Side-chain recognition between a minibinder and a Listeria SMI1/KNR4 family protein

The target was an SMI1/KNR4 family protein from Listeria.

Target sequence: MSSYIWKQILHEVEKSLDDTQSCINPPASNSQIYLLEQTLNCSLPGTFKEYLLTFNGQRLVNTYPYTPFLGVHYFLSSKDIIEIWTTMNTLFNREEPLEWIEENKIKSVIWSDKWIPFTDFESQQRLILDLNPGKNGISGQIFLYHSGMDYQEIVADSFEEFSLNILKRLQEKDYATTDHIIRFNDDYI

Starting binder sequence: MTKEELIEARKEFFKQFYKVFPGATIDDNDIVAKRFMEFKKYQKENGVSSSSEEIRKFLKKFK

This is the structural model for those sequences.
């Protein structure tokens, strides 16, 4: 299902933007997925693995800044997921509690090694696949991580729901195109 | 602190960080965010505001 959804997403993006193919990586290989799961020390949801096997994030170009093609968020390759995840593990004490915050759907910690970033916006915001939610959350839920903040925002209950929401908005033309990116009106992506 | 106040304090902290450390780029934003969380703890412990002056004073300890 995720493979079909993301093929449709990429097809809709290609209809709206020139040069989309020059901005994306080849699909991830099974060996890249294996390396990702081994490095993260976790088993990823099947829907997320299917997504990477269809769309392995955006191609990094030599010039800075980012080259986002779907909202302000840069979709990370399996390699870039590892790099950012490792950086965050290095910078922050994993599972360090935020004592002044009550836990709800998202754990009240500074960082968790079970928070899997799959997008980036200027190292300030990342969409997270959450594999260790708070007491009222759902494993595999998607949240928007705000760097340096003591709150985070639930976006979807699963990667499939997140993906279906993107596809629906593309099919309904609920967006504008600006500077070779598709920009949705509510700023998640 | 309200969500809105926290957003504005973060914006001011990032602004002052780049003034104090002019070689920093957006690739450093994870480090800047770490410093902001440290500043919030410092504020709570010492009763200081999020003014530009207090932020610069805090940041100069790291030069």
């Amino acid at each position: 299902m995720s493979s079909y959804i993301w093929k449709q997403i990429l097809h809709e993006v290609e209809k709206s933007l020139d040069d989309t193919q020059s901005c994306i990586n080849p699909p991830a290989s099974n060996s890249q997925i294996y390396l990702l799961e081994q490095t993260l020390n976790c088993s990823l949801p099947g829907t997320f693995k299917e997504y990477l096997l269809t769309f392995n994030g955006q191609r990094l170009v030599n010039t800075y800044p980012y080259t986002p093609f779907l909202g302000v968020h840069y979709f990370l390759s399996s390699k870039d997921i590892i790099e950012i995840w490792t950086t965050m593990n290095t910078l922050f004490n994993r599972e360090e509690p935020l004592e002044w915050i009550e836990e709800n759907k998202i754990k009240s910690v500074i960082w968790s090694d079970k928070w899997i970033p799959f997008t980036d916006f200027e190292s300030q915001q990342r969409l997270i696949l959450d594999l260790n939610p708070g007491k009222n959350g759902i494993s595999g839920q998607i949240f928007l991580y705000h760097s340096g903040m003591d709150y985070q925002e639930i976006v979807a209950d699963s990667f499939e729901e997140f993906s279906l929401n993107i596809l629906k908005r593309l099919q309904e033309k609920d967006y504008a195109t600006t500077d070779h990116i598709i920009r949705f009106n509510d700023d998640y992506i | 602190m309200t969500k809105e106040e926290l957003i504005e304090a973060r914006k001011e902290f990032f602004k002052q960080f780049y003034k104090v450390f002019p070689g920093a780029t957006i690739d450093d934003n994870d480090i800047v965010a770490k410093r902001f969380m440290e500043f919030k703890k410092y504020q709570k412990e010492n009763g200081v505001s999020s003014s530009s002056e207090e932020i610069r004073k805090f940041l100069k300890k790291f030069k």

Nothing was measured: every structure and every effect on binding was computed.

The first candidate changed the binder's arginine 10 to glutamine, aspartate 27 to glycine, aspartate 30 to tryptophan and phenylalanine 36 to tyrosine. Its predicted affinity declined sharply, and the starting design remained the incumbent. No reliable bound arrangement emerged. Originally, Arg10 had hydrogen-bonded to the target's Gln124 and Ser147 backbone, and Asp30 had formed a salt bridge with target Arg126. Removing these charged partners may have been costly.

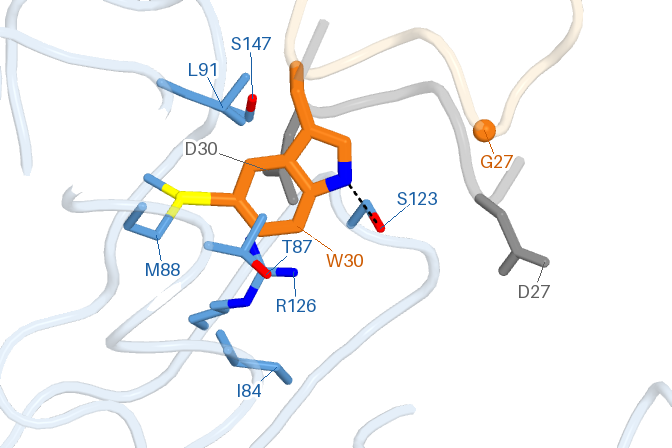
Aspartate 30 to tryptophan and aspartate 27 to glycine near target Met88, Leu91 and Arg126, with old side chains gray, new ones orange and target residues blue. Throughout, dashed lines are the polar contacts of just the one model drawn; some don't hold up in repeat predictions, and the text doesn't count them.

The next candidate changed isoleucine 7 to valine, and isoleucine 26, lysine 34 and phenylalanine 36 each to leucine. In terms of predicted binding, it was neither a gain nor a loss, and it was set aside. Leu34 still touched target Phe92 but lacked lysine's hydrogen bond to the Leu91 backbone, and Leu26 lost contact with target Glu122. A new salt bridge from binder Lys40 to target Asp150 may have compensated.

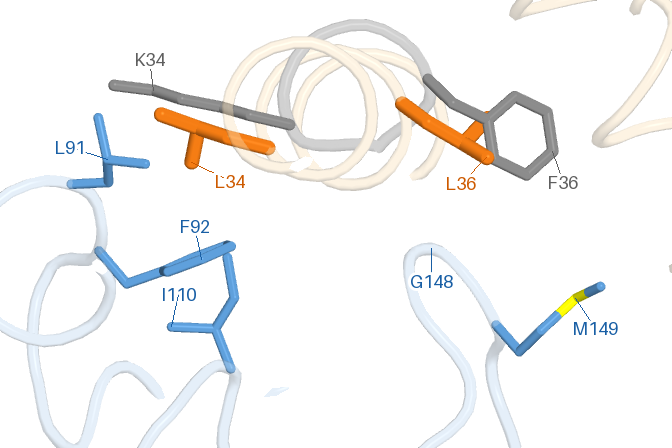
Lysine 34 to leucine and phenylalanine 36 to leucine, with target Leu91, Phe92 and Gly148.

Arginine 10 to leucine, aspartate 30 to glutamine, lysine 34 to isoleucine and phenylalanine 36 to threonine gave a binder expected to associate far less readily than the incumbent. It could not be placed on the target with confidence. As in the first candidate, the charges at binder positions 10 and 30 were gone, a possible common cause.

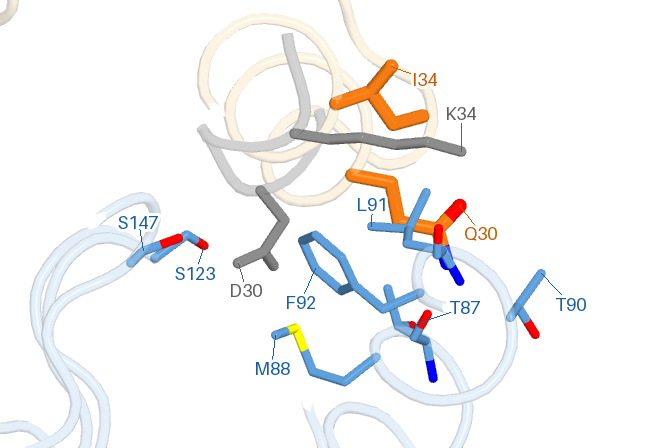
Aspartate 30 to glutamine and lysine 34 to isoleucine, overlaid on the incumbent's pose near target Met88, Leu91 and Phe92.

Following arginine 10 to lysine alone, computed affinity increased, and this candidate became the incumbent. From the binder's first helix, lysine made the same hydrogen bonds to target Gln124 and the Ser147 backbone, and likewise lay against Met149. Both side chains offer a positive hydrogen-bond donor on an aliphatic stem. The contacts did not explain the gain, since binder Asn29 and Asp30 actually lost some packing.

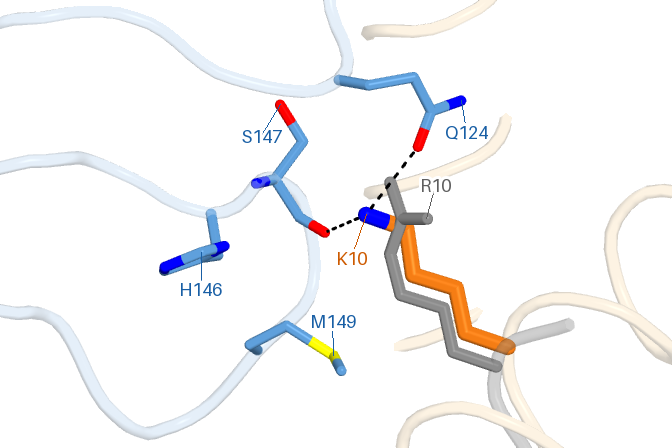
Arginine 10 to lysine, with target Gln124, Ser147 and Met149.

Introducing isoleucine 26 to leucine and lysine 34 to glutamate brought a steep decline in predicted binding, with no dependable model of the complex. Leu26 had been tolerated in an earlier combination, so suspicion fell on Glu34. A carboxylate cannot donate lysine's hydrogen bond to the target's Leu91 backbone, and it suits the greasy surface of Phe92 less well than leucine does.

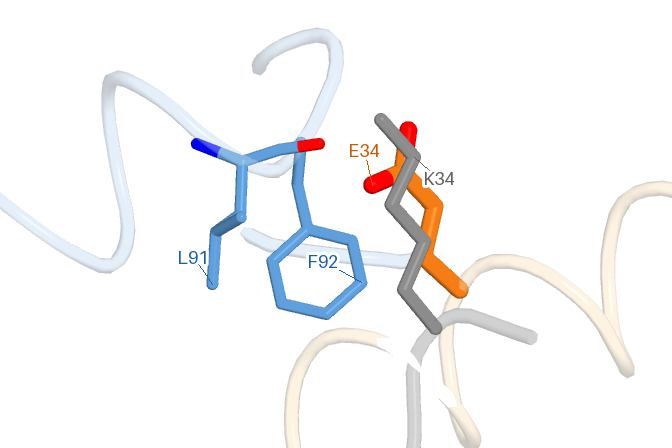
Lysine 34 to glutamate, with target Leu91 and Phe92.

For the candidate with alanine 33 to asparagine and methionine 37 to tyrosine, both in the second helix, predicted affinity improved, making it the incumbent. Alanine had simply rested against target Ser147; asparagine also reached Gly148 and hydrogen-bonded to Gln124. Tyrosine kept methionine's contacts with target Ile110 and Gly148, added Phe92 and Leu98, and hydrogen-bonded to the backbone of Gly148 and Met149. A ring with a hydroxyl seemed suited to this hydrophobic patch edged by backbone, though either mutation could have supplied the gain.

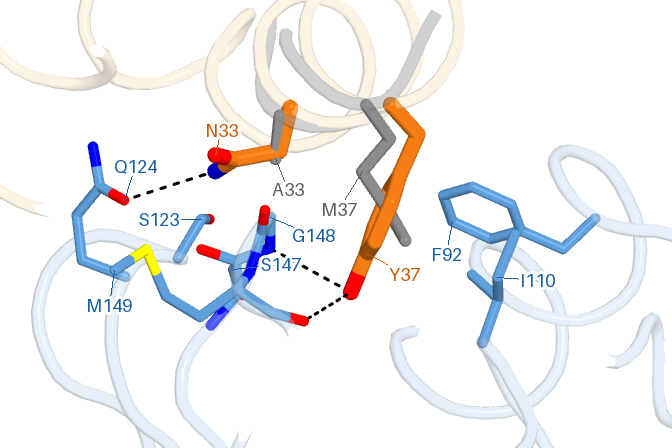
Methionine 37 to tyrosine and alanine 33 to asparagine, with target Phe92, Ile110, Gln124 and Gly148.

In terms of computed binding, leucine 6 to glutamine, asparagine 33 to alanine, phenylalanine 36 to leucine and tyrosine 37 to lysine together were a long step backward. Binder Gln6 retained only Tyr151 of the target's Met149–Tyr151 stretch, and Ala33 gave up the bond to target Gln124. Lys37 formed a salt bridge with target Asp150 but left Phe92 and Leu98. The new charge pairing apparently could not repay these losses.

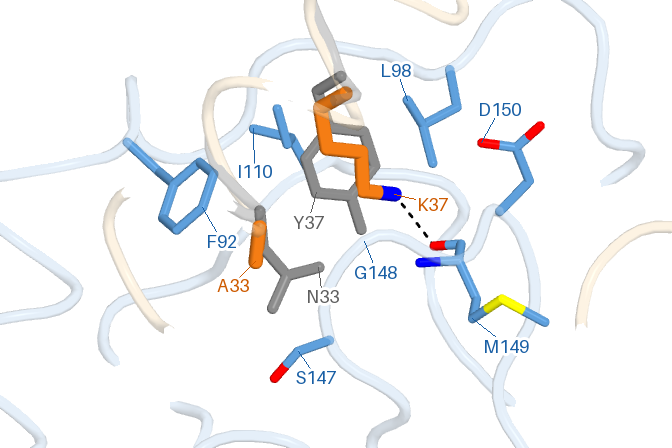
Tyrosine 37 to lysine and asparagine 33 to alanine, with target Phe92, Leu98, Ser147 and Asp150.

With asparagine 33 to alanine and tyrosine 37 to glutamate, the binder was predicted to associate far less readily than the incumbent. Ala33 only grazed the target, Glu37 touched just Ile110, and binder Lys3 lost its salt bridge to target Glu153. Having alanine at 33 again confounded the result, but a carboxylate beside a hydrophobic patch on an acidic target was probably unfavorable.

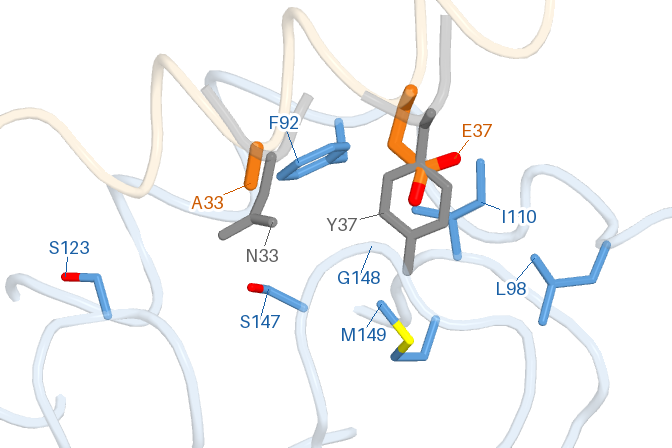
Tyrosine 37 to glutamate and asparagine 33 to alanine, with target Phe92, Leu98, Ile110 and Ser147.

Following lysine 3 to histidine and leucine 6 to glutamate, modelled affinity was roughly maintained, and the incumbent stayed. His3 still lay against target Tyr151 but made no salt bridge to Glu153. Glu6 hydrogen-bonded to the backbone of target Asp150, at the price of bringing like charges together. New hydrogen bonds from binder Asn33 to the target's Ser123 backbone and from Tyr37 to target Glu96 perhaps balanced the costs.

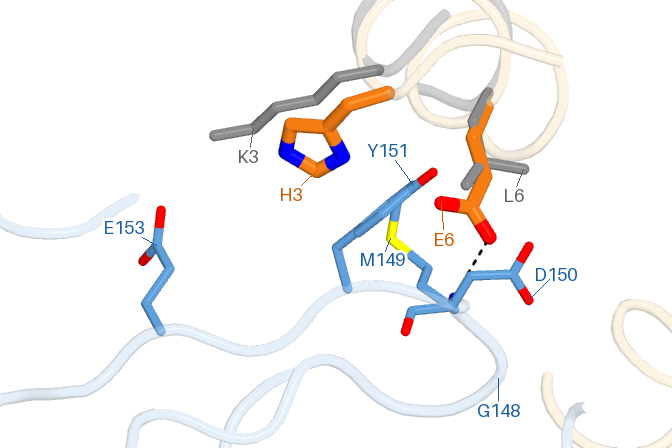
Leucine 6 to glutamate and lysine 3 to histidine, with target Asp150, Tyr151 and Glu153.

Introducing lysine 10 to leucine alone produced a large drop in predicted binding. Leucine preserved the contact with target Met149 but could not hydrogen-bond to Gln124 or the Ser147 backbone, and binder Asn33 also let go of Gln124. This implied that position 10 needed its polar, charged tip as well as its stem.

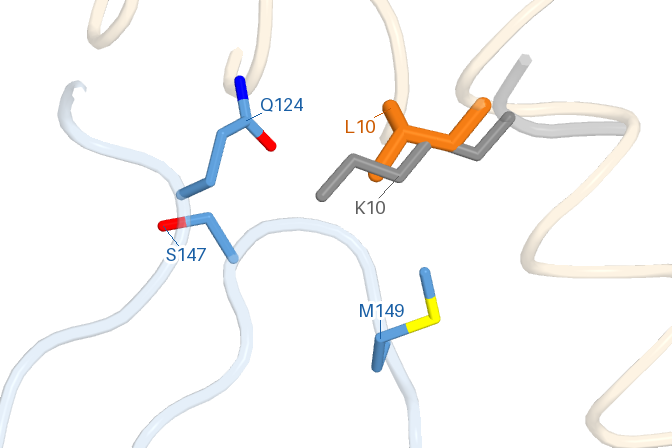
Lysine 10 to leucine, with target Gln124, Ser147 and Met149.

For the leucine 6 to tyrosine candidate, predicted affinity fell heavily, and no trustworthy pose was found. Leucine had fitted against the target loop of Met149, Asp150 and Tyr151. Since glutamate had been tolerated here, the ring's bulk and rigidity seemed a likelier problem than its polarity.

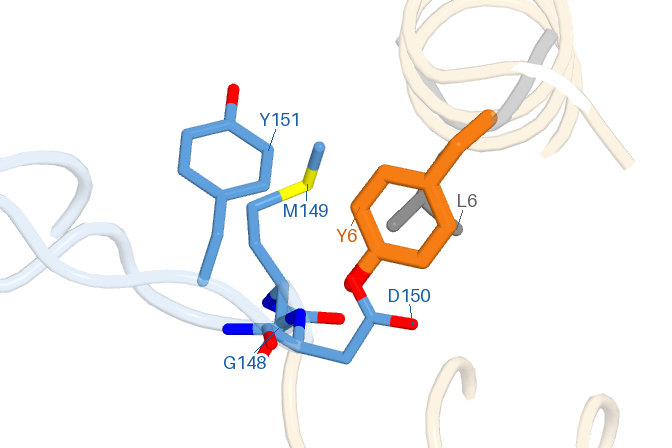
Leucine 6 to tyrosine, overlaid on the incumbent's pose beside target Met149, Asp150 and Tyr151.

In terms of expected binding, lysine 10 to glutamate, aspartate 30 to asparagine, lysine 34 to histidine and lysine 40 to histidine amounted to a major setback. The binding geometry was left uncertain. Each replaced residue had formed a polar link to the target, Lys40's being to the Gly148 backbone. Reversing the charge at position 10 might have sufficed, given the result with leucine there.

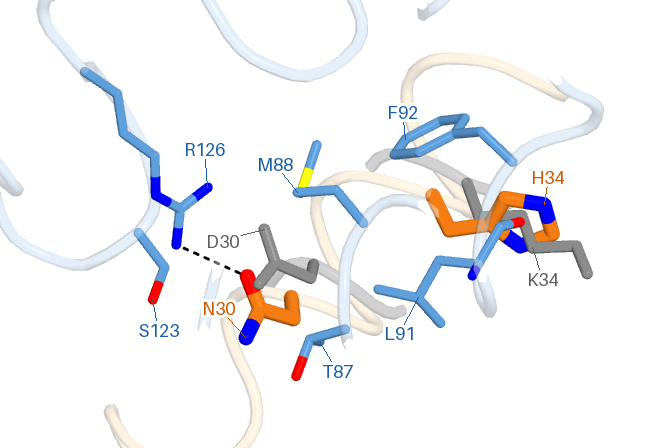
Aspartate 30 to asparagine and lysine 34 to histidine, with target Leu91, Phe92 and Arg126.

The candidate carrying leucine 6 to phenylalanine and tyrosine 37 to methionine was predicted to associate less readily than the incumbent. Phe6 lost touch with target Tyr151. Met37 still met target Phe92, Ile110 and Gly148, but lacked tyrosine's backbone hydrogen bonds and its reach to Leu98. Either mutation could have been responsible, although a ring at position 6 was again suspect.

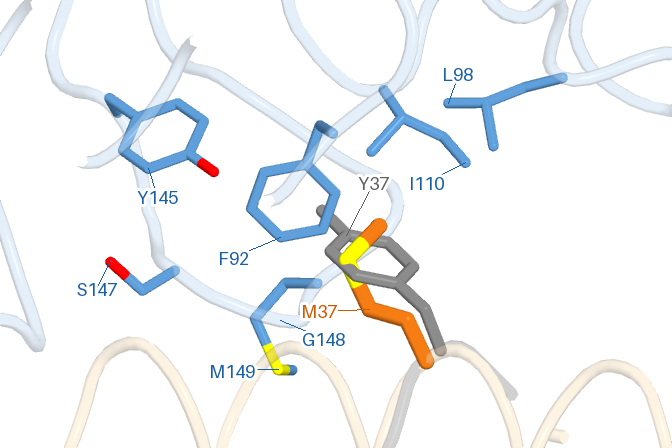
Tyrosine 37 to methionine, with target Phe92, Leu98, Ile110 and Gly148.

Following leucine 6 to phenylalanine, lysine 10 to phenylalanine, phenylalanine 14 to isoleucine and tyrosine 37 to isoleucine, computed affinity decreased greatly. No convincing complex was obtained. The candidate combined a ring at position 6 with the loss of the donor at 10, and also replaced Phe14, which had leaned on target Gln124. Ile37 therefore could not be judged separately.

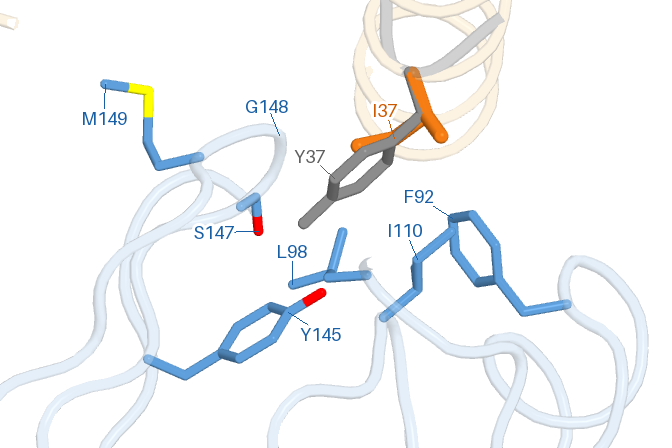
Tyrosine 37 to isoleucine, overlaid on the incumbent's pose near target Phe92, Leu98 and Ile110.

Introducing leucine 6 to glutamine, threonine 25 to glycine, phenylalanine 36 to leucine and tyrosine 37 to leucine improved predicted binding, and all were carried forward. Gln6 lay against target Met149 and Tyr151 while hydrogen-bonding to both the side chain and backbone of Asp150. Leu36 kept the contact with target Gly148, and Gly25, in a loop, made no steady contact. Leu37 covered only target Phe92 and Gly148, but binder Lys41 now reached the target's Pro97 backbone and Trp100. Gln6 and Leu36 had also appeared in a much poorer candidate with Ala33 and Lys37, so any benefit from them probably depended on context.

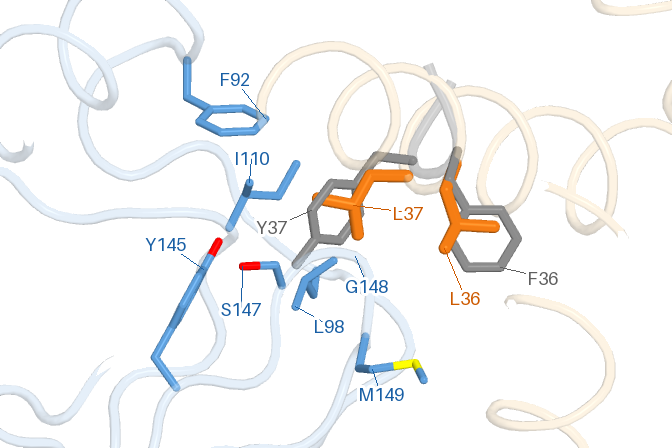
Tyrosine 37 to leucine and phenylalanine 36 to leucine, with target Phe92, Ile110 and Gly148.

This candidate was the best overall, with a confidently modelled interface and far better predicted binding than the start. It differed from the start by Gln6, Lys10, Gly25, Asn33, Leu36 and Leu37.

Final binder sequence: MTKEEQIEAKKEFFKQFYKVFPGAGIDDNDIVNKRLLEFKKYQKENGVSSSSEEIRKFLKKFK

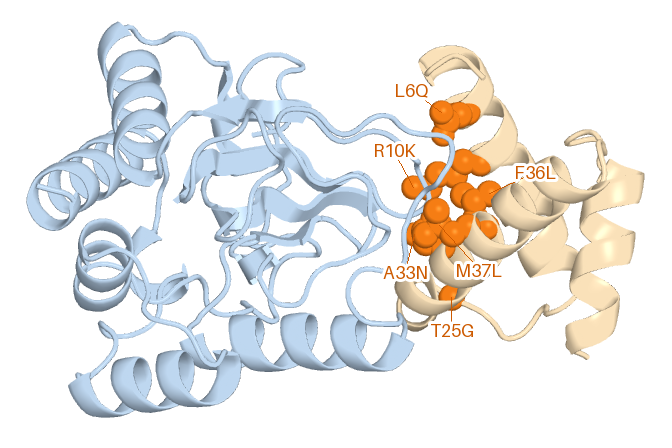
The final complex, with the target pale blue, the binder pale orange and side chains that differ from the start as orange spheres.

The predictions favored, most clearly, a positive hydrogen-bond donor at binder position 10, lysine over arginine, facing target Gln124, Ser147 and Met149. Position 6 suited a nonaromatic side chain, such as leucine or glutamine, along the target's Met149–Tyr151 loop. On evidence from combined mutations, the second helix did best with aspartate at 30 opposite target Arg126, asparagine at 33 for target Gln124, lysine at 34 beside target Leu91 and Phe92, and leucine or tyrosine at 37 against target Phe92 and Gly148. At the margins, the best design paired Lys3 and Lys41 with target Glu153 and Glu96, and laid Lys41 and Lys44 against target Trp100. The predictions argued against removing the donor at 10 or placing a ring at 6 and, less conclusively, against losing the acid at 30, adding one at 34 or putting either charge at 37.